A binder at this site on a bacterial helix-turn-helix transcriptional regulator had to meet several kinds of chemistry within a small area. Leucine side chains lay among charged and polar groups, and a loop between helices offered exposed backbone. Covering such a surface displaces water, which is favorable over the hydrophobic parts but costly wherever a polar group is left without a partner.

The target sequence was: MHHEFDILENFGRRVRELRKEQGYSQETFAAQCGLDRTYVGGIERGERNVSLRNIELIAKTLRITISELMEGIEWGARYD

The starting binder, a nanobody (VHH), was: EVQLVESGGGLVQAGGSLRLSCVASGIISSSSTLAWYRQPPGNERDWVATINSDYIGYADSVKGRFTVSRDNAKNTLYLQMNSLEPEDTATYYCWDYRNKIWGQGTLVTVSS

In silico complex, binder last:
């Protein structure tokens, strides 16, 4: 049996990867989003169910579309 | 057309309190994302607080001292500032993410 990744874990990993690729610390990224640092940390660890409104703030800071932010996040995706 | 007007700034001693208001001239949705920013003299604008229907959050430097709130019936965003420090001296702005507009700002000066 293969385990499916949780959507919050997949989203959090995606956000962390994009943040690091753009050279943001977690603190500076959070401030740029208009979100507190602890909340962003929880997002990246997959601990928070992020609202669509806050997803928009994240995408704006990363200068990508919400579609691009969600790239590779698929329901039922299987990883070996 | 929406316009934002901040008020309530002034001179205050360290340890004191102020309440800022940001009044919208048009209708702002209760689901809109609104924020407070501040610009210290000679510096860039820094994020202070964000509020929307699903979230309220604060910069680390103000957490526990500042409280953002909104009154949708009055189209007004508030910032309650307690335990003010000289480092809080800045021009404070409200920001409406939907309409992409800033207010004109209100100056807060905190004396030691």
């Amino acid at each position: 049996m293969h385990h499916e990744f949780d959507i919050l874990e997949n989203f959090g990993r995606r956000v962390r990867e994009l943040r690091k690729e753009q050279g943001y610390s977690q603190e500076t990224f959070a401030a740029q989003c208009g979100l507190d640092r602890t909340y962003v940390g929880g997002i990246e660890r997959g601990e928070r169910n992020v609202s669509l409104r806050n997803i928009e703030l994240i995408a704006k800071t990363l200068r990508i579309t919400i579609s691009e932010l969600m790239e590779g996040i698929e329901w039922g995706a299987r990883y070996d | 057309e929406v316009q934002l007007v901040e008020s309530g700034g002034g001179l205050v001693q360290a340890g004191g309190s102020l309440r800022l208001s940001c009044v919208a001239s048009g209708i702002i949705s209760s689901s809109s994302t609104l924020a407070w920013y501040r610009q210290p003299p000679g510096n860039e604008r820094d994020w202070v607080a964000t509020i929307n229907s699903d979230y309220i959050g604060y910069a680390d430097s103000v957490k526990g001292r500042f409280t953002v709130s909104r009154d949708n019936a009055k189209n007004t965003l508030y910032l309650q500032m307690n335990s003010l420090e000289p480092e809080d001296t800045a021009t404070y702005y409200c920001w409406d993410y939907r309409n992409k507009i800033w207010g004109q700002g209100t100056l807060v000066t905190v004396s030691s």

All structures and all changes in binding described here came from computation, and none from experiment. Residues are numbered sequentially along each chain, not by an antibody scheme.

In the starting model, the binder's S31 in CDR1 and its N52, S53 and D54 in CDR2 gathered around target R53. Binder T33 and the CDR3 residue Y97 rested on L57 of the same target helix. The target loop from G34 to D36 was met by binder T50, Y55 and framework W47, while framework D60 formed a salt bridge with target R37 but lay near the like charge of target E27. Each candidate was made from, and compared with, the best design up to that point, called the reference.

The first candidate carried S31→I in CDR1, where the serine had made backbone and side-chain hydrogen bonds to target R53. The mutation was predicted to be neutral and was not kept. Isoleucine retained the backbone bond and lay against R53, perhaps trading a polar contact for a nonpolar one of similar worth. Elsewhere, binder K63 gained packing and a salt bridge with target D36.

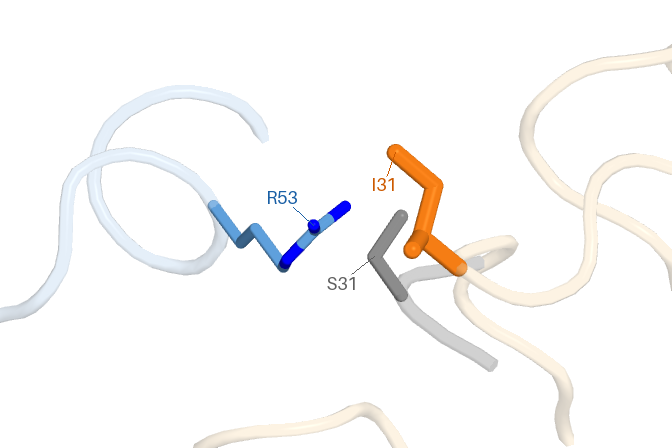
S31→I beside target R53, with the old side chain in gray, the new one in orange and the target in blue. Dashes in these pictures mark polar contacts in a single prediction; only those that persist from model to model count as bonds in the text.

Y55→S replaced a CDR2 tyrosine that had lain against target L35, Y39 and N54 and hydrogen-bonded to the backbone and side chain of target D36. The modelled interaction got weaker. Serine made only a hydrogen bond to target N54. New contacts from binder T50, D54 and Y58 apparently could not make up for the tyrosine's hold on the loop.

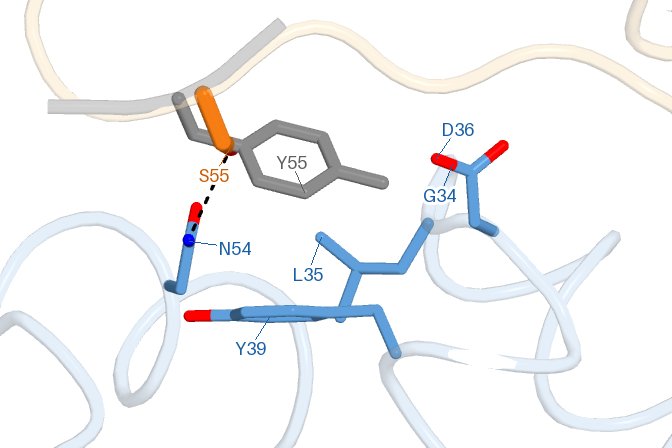
Y55→S among target G34, L35, D36, Y39 and N54.

Also in CDR2, T50→D changed a threonine that had hydrogen-bonded to the backbone of target G34. This candidate ranked far lower. It could not be placed reliably on the target, so its contacts were unknown, but a carboxylate may have been costly to bury against the loop backbone.

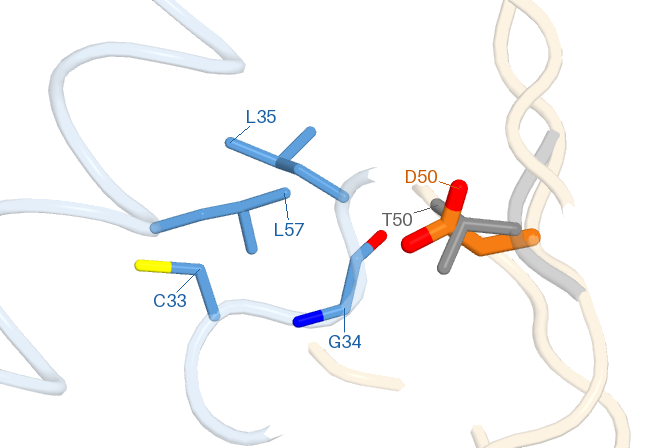
T50→D laid onto the reference pose, with target C33, G34, L35 and L57.

K100→E reversed the charge of a CDR3 lysine that had made no consistent contact with the target. The mutation was predicted to stabilize the complex, and the candidate became the reference. The glutamate formed a salt bridge with target K60, so the gain probably came from turning a like charge near that lysine into an opposite one.

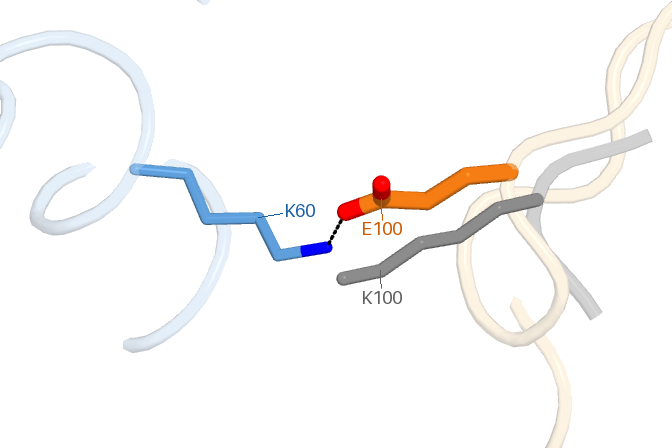
K100→E with target K60.

With E100 in place, S31→I was tried again, the serine now showing only its backbone hydrogen bond to target R53. The candidate came out level with the reference. Isoleucine preserved that bond, as might be expected of a contact made through the main chain.

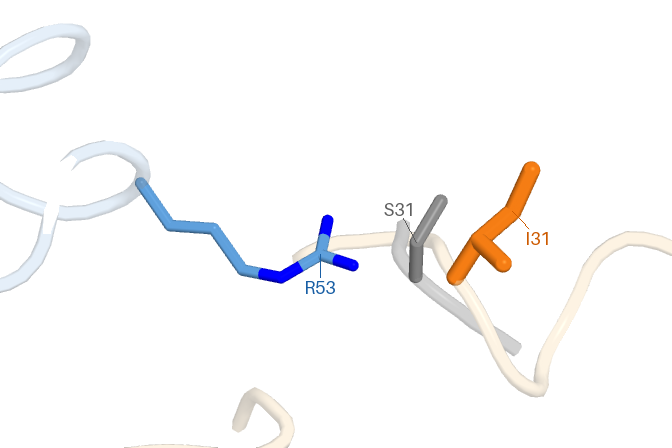
S31→I next to target R53.

S31→T added a methyl group to the same serine, with its backbone bond to target R53. The ranking hardly moved, and serine stayed. Threonine kept the bond and added both a side-chain hydrogen bond and packing with R53, showing that extra contacts in a model need not bring a predicted gain.

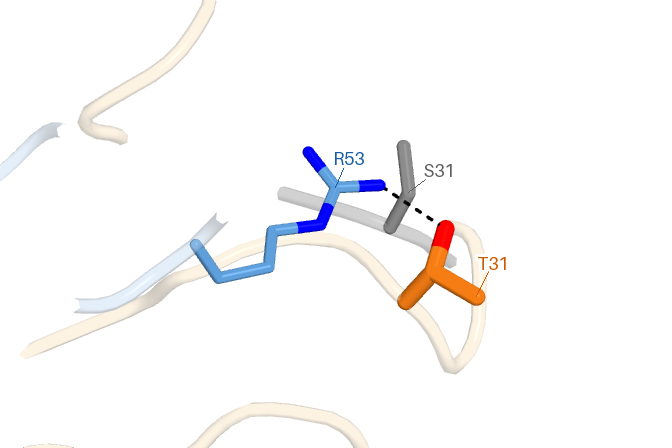
S31→T next to target R53.

Further along CDR1, T33→E replaced the threonine that had rested on target L57. The mutation was predicted to be strongly deleterious, and no dependable bound arrangement emerged. A longer, charged side chain was plausibly a poor fit for a close position beside a leucine.

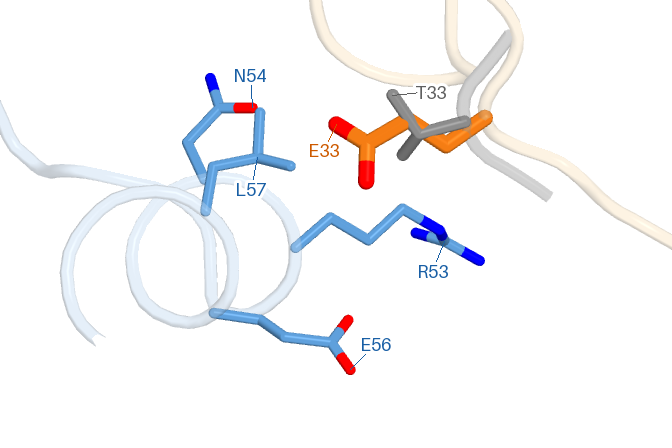
T33→E laid onto the reference pose, with target R53, N54, E56 and L57.

T33→M put a long nonpolar side chain at that same contact with target L57. It came out far behind in the prediction. Methionine touched target R53 as well as L57, and binder Y97 gained a hydrogen bond to the backbone of target C33, but binder D54 and Y55 lost their packing on target S51 and N54, respectively. Taken with the glutamate result, this suggested that length was a problem here even without charge.

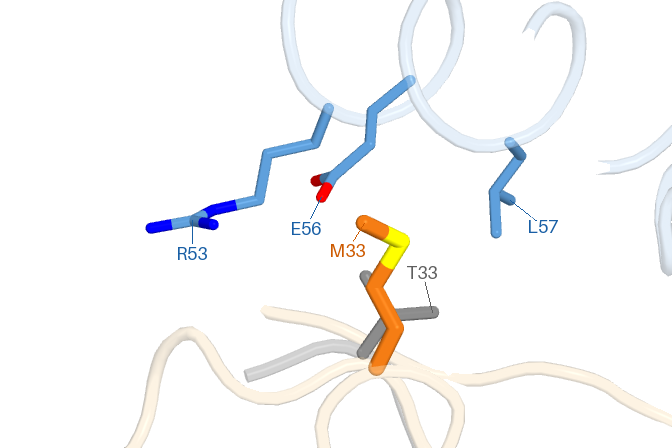
T33→M with target R53, E56 and L57.

G57→L gave a side chain to a CDR2 glycine that had only grazed target D36. The mutation was predicted to destabilize the complex greatly, and the binder's placement became uncertain. There may have been no room for leucine beside the target loop, or CDR2 may have needed glycine's backbone freedom.

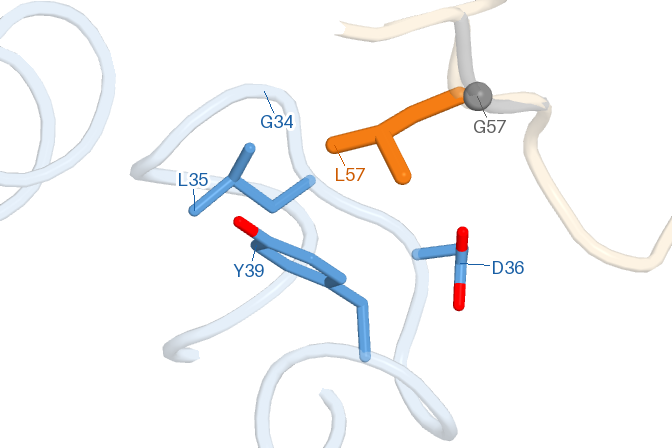
G57→L laid onto the reference pose, with target G34, L35, D36 and Y39.

D54→T altered a CDR2 aspartate that lay against target S51 in the reference. The candidate ranked lower. Threonine kept that contact and even added a hydrogen bond to S51, so the contacts did not explain the result. One possibility was a lost attraction to target R53, with which the aspartate had formed a salt bridge in the starting model.

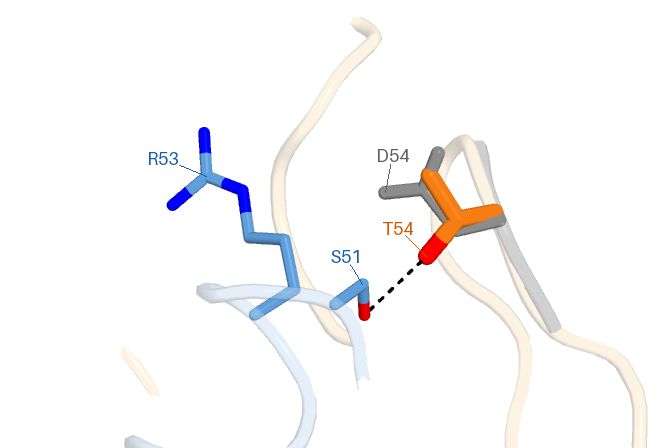
D54→T with target S51 and R53.

S31→N placed an amide at the CDR1 position that bonded through the backbone to target R53. The modelled interaction was essentially unchanged. Asparagine held the backbone bond and leaned on R53, again suggesting that the side chain here mattered little.

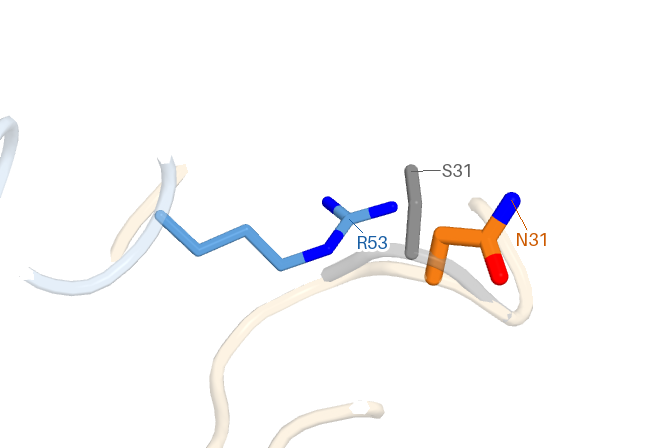
S31→N beside target R53.

Y55→F removed the hydroxyl from the CDR2 tyrosine that had hydrogen-bonded to target D36 and nestled against target L35, Y39 and N54. The modelled interaction got much weaker, with no trustworthy pose to inspect. The ring alone was apparently not enough. Serine may have cost less earlier because it could still hydrogen-bond, whereas phenylalanine would cover polar groups without offering them a partner.

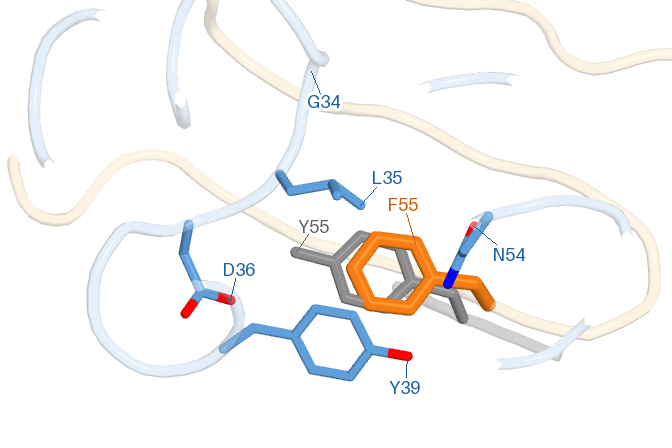
Y55→F laid onto the reference pose, with target G34, L35, D36, Y39 and N54.

Y58→H changed a CDR2 tyrosine that had only brushed target D36. It was predicted to be neutral and was not carried forward. Histidine made equally marginal contact, consistent with a position at the rim of the interface.

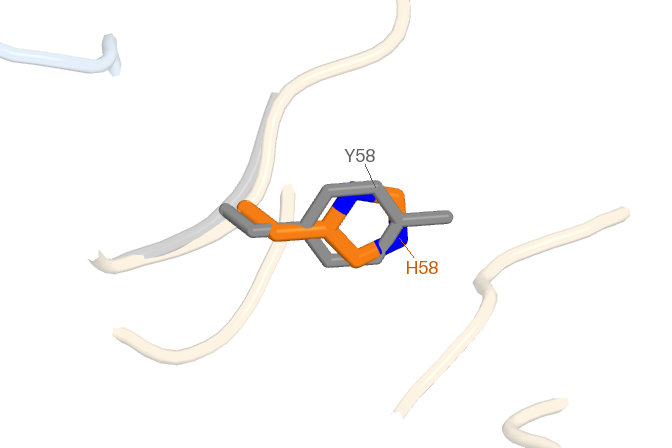
Y58→H, with no target residue near enough to be drawn.

In CDR3, Y97→W enlarged an aromatic residue that had rested on target L57. The candidate came out ahead in the prediction, so W97 joined E100 in the reference. Tryptophan spanned target C33, L57 and K60, and a backbone hydrogen bond to K60 appeared. Its broader ring probably covered more of this nonpolar patch, including the hydrocarbon stem of the lysine.

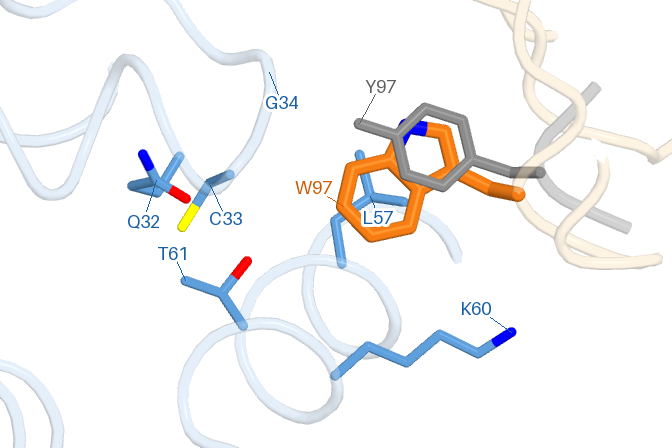
Y97→W among target Q32, C33, G34, L57, K60 and T61.

S31→I was then made in this new reference, where the serine again had both backbone and side-chain hydrogen bonds to target R53. The two designs ranked about equally, and serine was retained. As before, isoleucine kept the backbone bond and substituted packing for the side-chain bond, seemingly an even exchange.

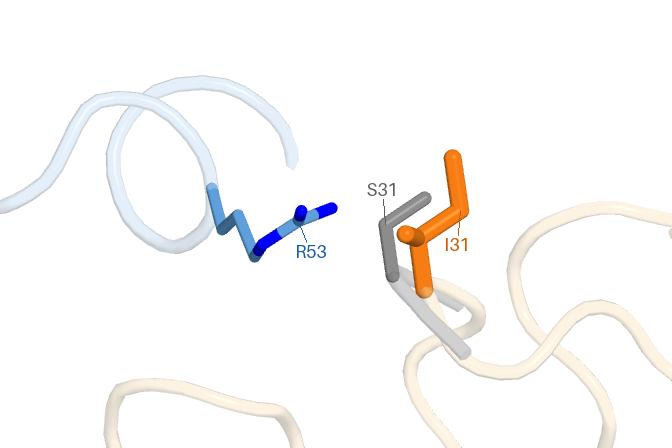
S31→I with target R53.

N52→K replaced a CDR2 asparagine that had lain along target R53 and hydrogen-bonded to target N54. The candidate fell far behind in the prediction and had no well-defined position on the target. Lysine's length, and its positive charge beside the arginine, could each have contributed.

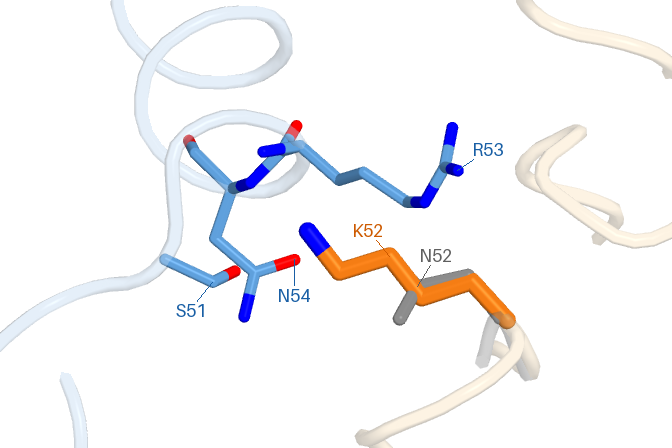
N52→K laid onto the reference pose, with target S51, R53 and N54.

N52→Q kept the amide that had met target R53 and N54 but extended it by a methylene group. This mutation was predicted to be highly deleterious. Glutamine reproduced the asparagine's contacts, yet binder D54 no longer packed against target S51, nor binder Y55 against target N54. The same losses had accompanied T33→M, suggesting that extra length at either position disturbed the seating of CDR2.

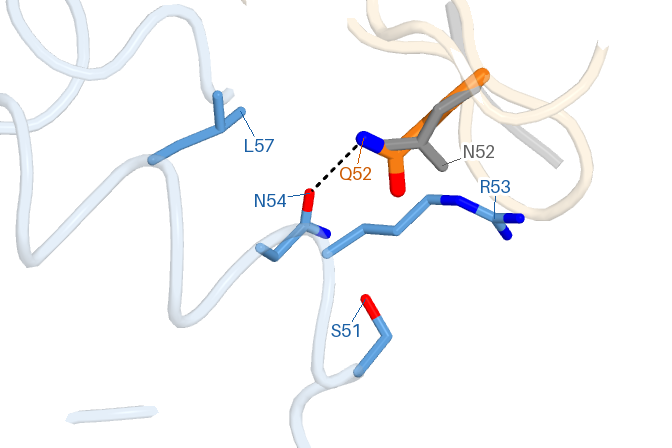
N52→Q with target S51, R53, N54 and L57.

R98→G removed the side chain of a CDR3 arginine that had made only glancing contact with target K60. The mutation was predicted to be beneficial and entered the reference alongside W97 and E100. Glycine formed a backbone hydrogen bond to target K60, and binder E100 now also packed against that lysine. Removing a bulky positive group, freeing the backbone, or both may have let CDR3 settle closer.

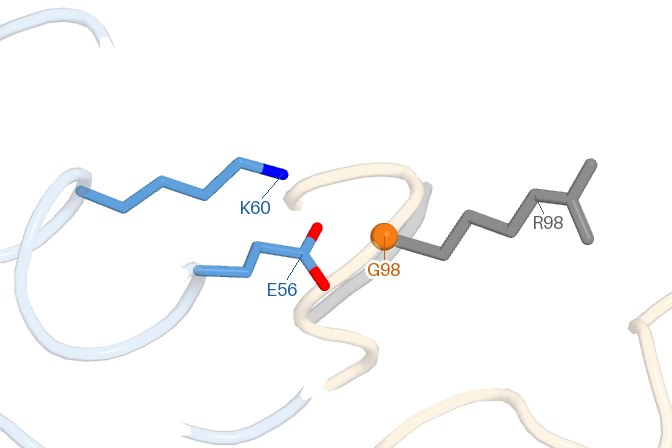
R98→G with target E56 and K60.

W97→H put a smaller, more polar ring where tryptophan had covered target C33, L57 and K60 and made a backbone hydrogen bond to K60. The candidate ranked lower, and tryptophan stayed. Histidine kept the L57 contact and the backbone bond but no longer packed against C33 or K60. Binder G98 also lost its hydrogen bond to K60, and E100 its packing, so the large ring probably helped to position its neighbors.

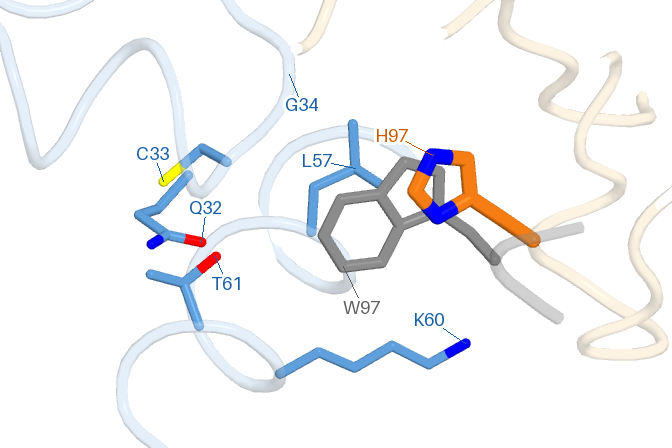
W97→H among target Q32, C33, G34, L57, K60 and T61.

The best design overall carried Y97→W/R98→G/K100→E, all in CDR3. It ranked far higher than the starting nanobody, and its interface was predicted with confidence.

Its sequence was: EVQLVESGGGLVQAGGSLRLSCVASGIISSSSTLAWYRQPPGNERDWVATINSDYIGYADSVKGRFTVSRDNAKNTLYLQMNSLEPEDTATYYCWDWGNEIWGQGTLVTVSS

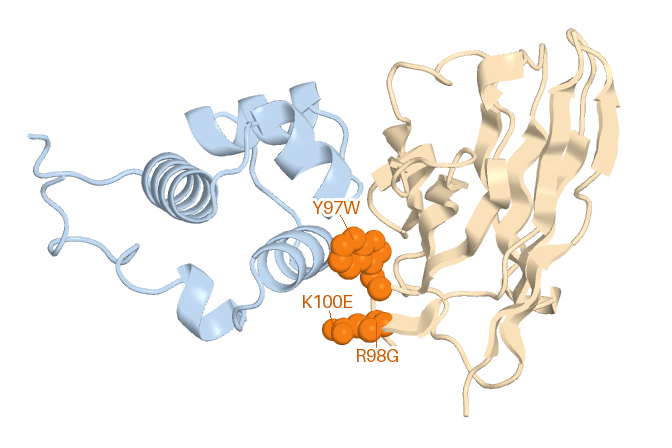
The whole final complex, with the target in pale blue, the binder in pale orange and the side chains that differ from the start as orange spheres.

The predictions favored a binder whose CDR3 was fitted around target K60 and the adjoining patch of C33 and L57. That meant a large aromatic residue at binder position 97, where tryptophan ranked above tyrosine and histidine, glycine in place of arginine at 98, and glutamate at 100 to pair with the lysine. Positive side chains at 98 and 100 were disfavored relative to these replacements.

Across the rest of the interface, the predictions favored keeping the starting residues. Binder Y55 appeared to need both its ring and its hydroxyl at the target loop, accompanied by a small, neutral hydrogen-bonding residue at 50 and glycine at 57. Facing the target stretch from S51 to L57, the preferred binder residues were a compact threonine at 33, a short amide at 52 and aspartate at 54. Framework W47 also covered the loop but was never varied. Binder position 31 accepted isoleucine, threonine or asparagine, and 58 accepted histidine, all without predicted gain. The changes most worth avoiding, as modelled, were longer side chains at 33 or 52, a negative charge at 50, bulk at 57 and a ring without its hydroxyl at 55.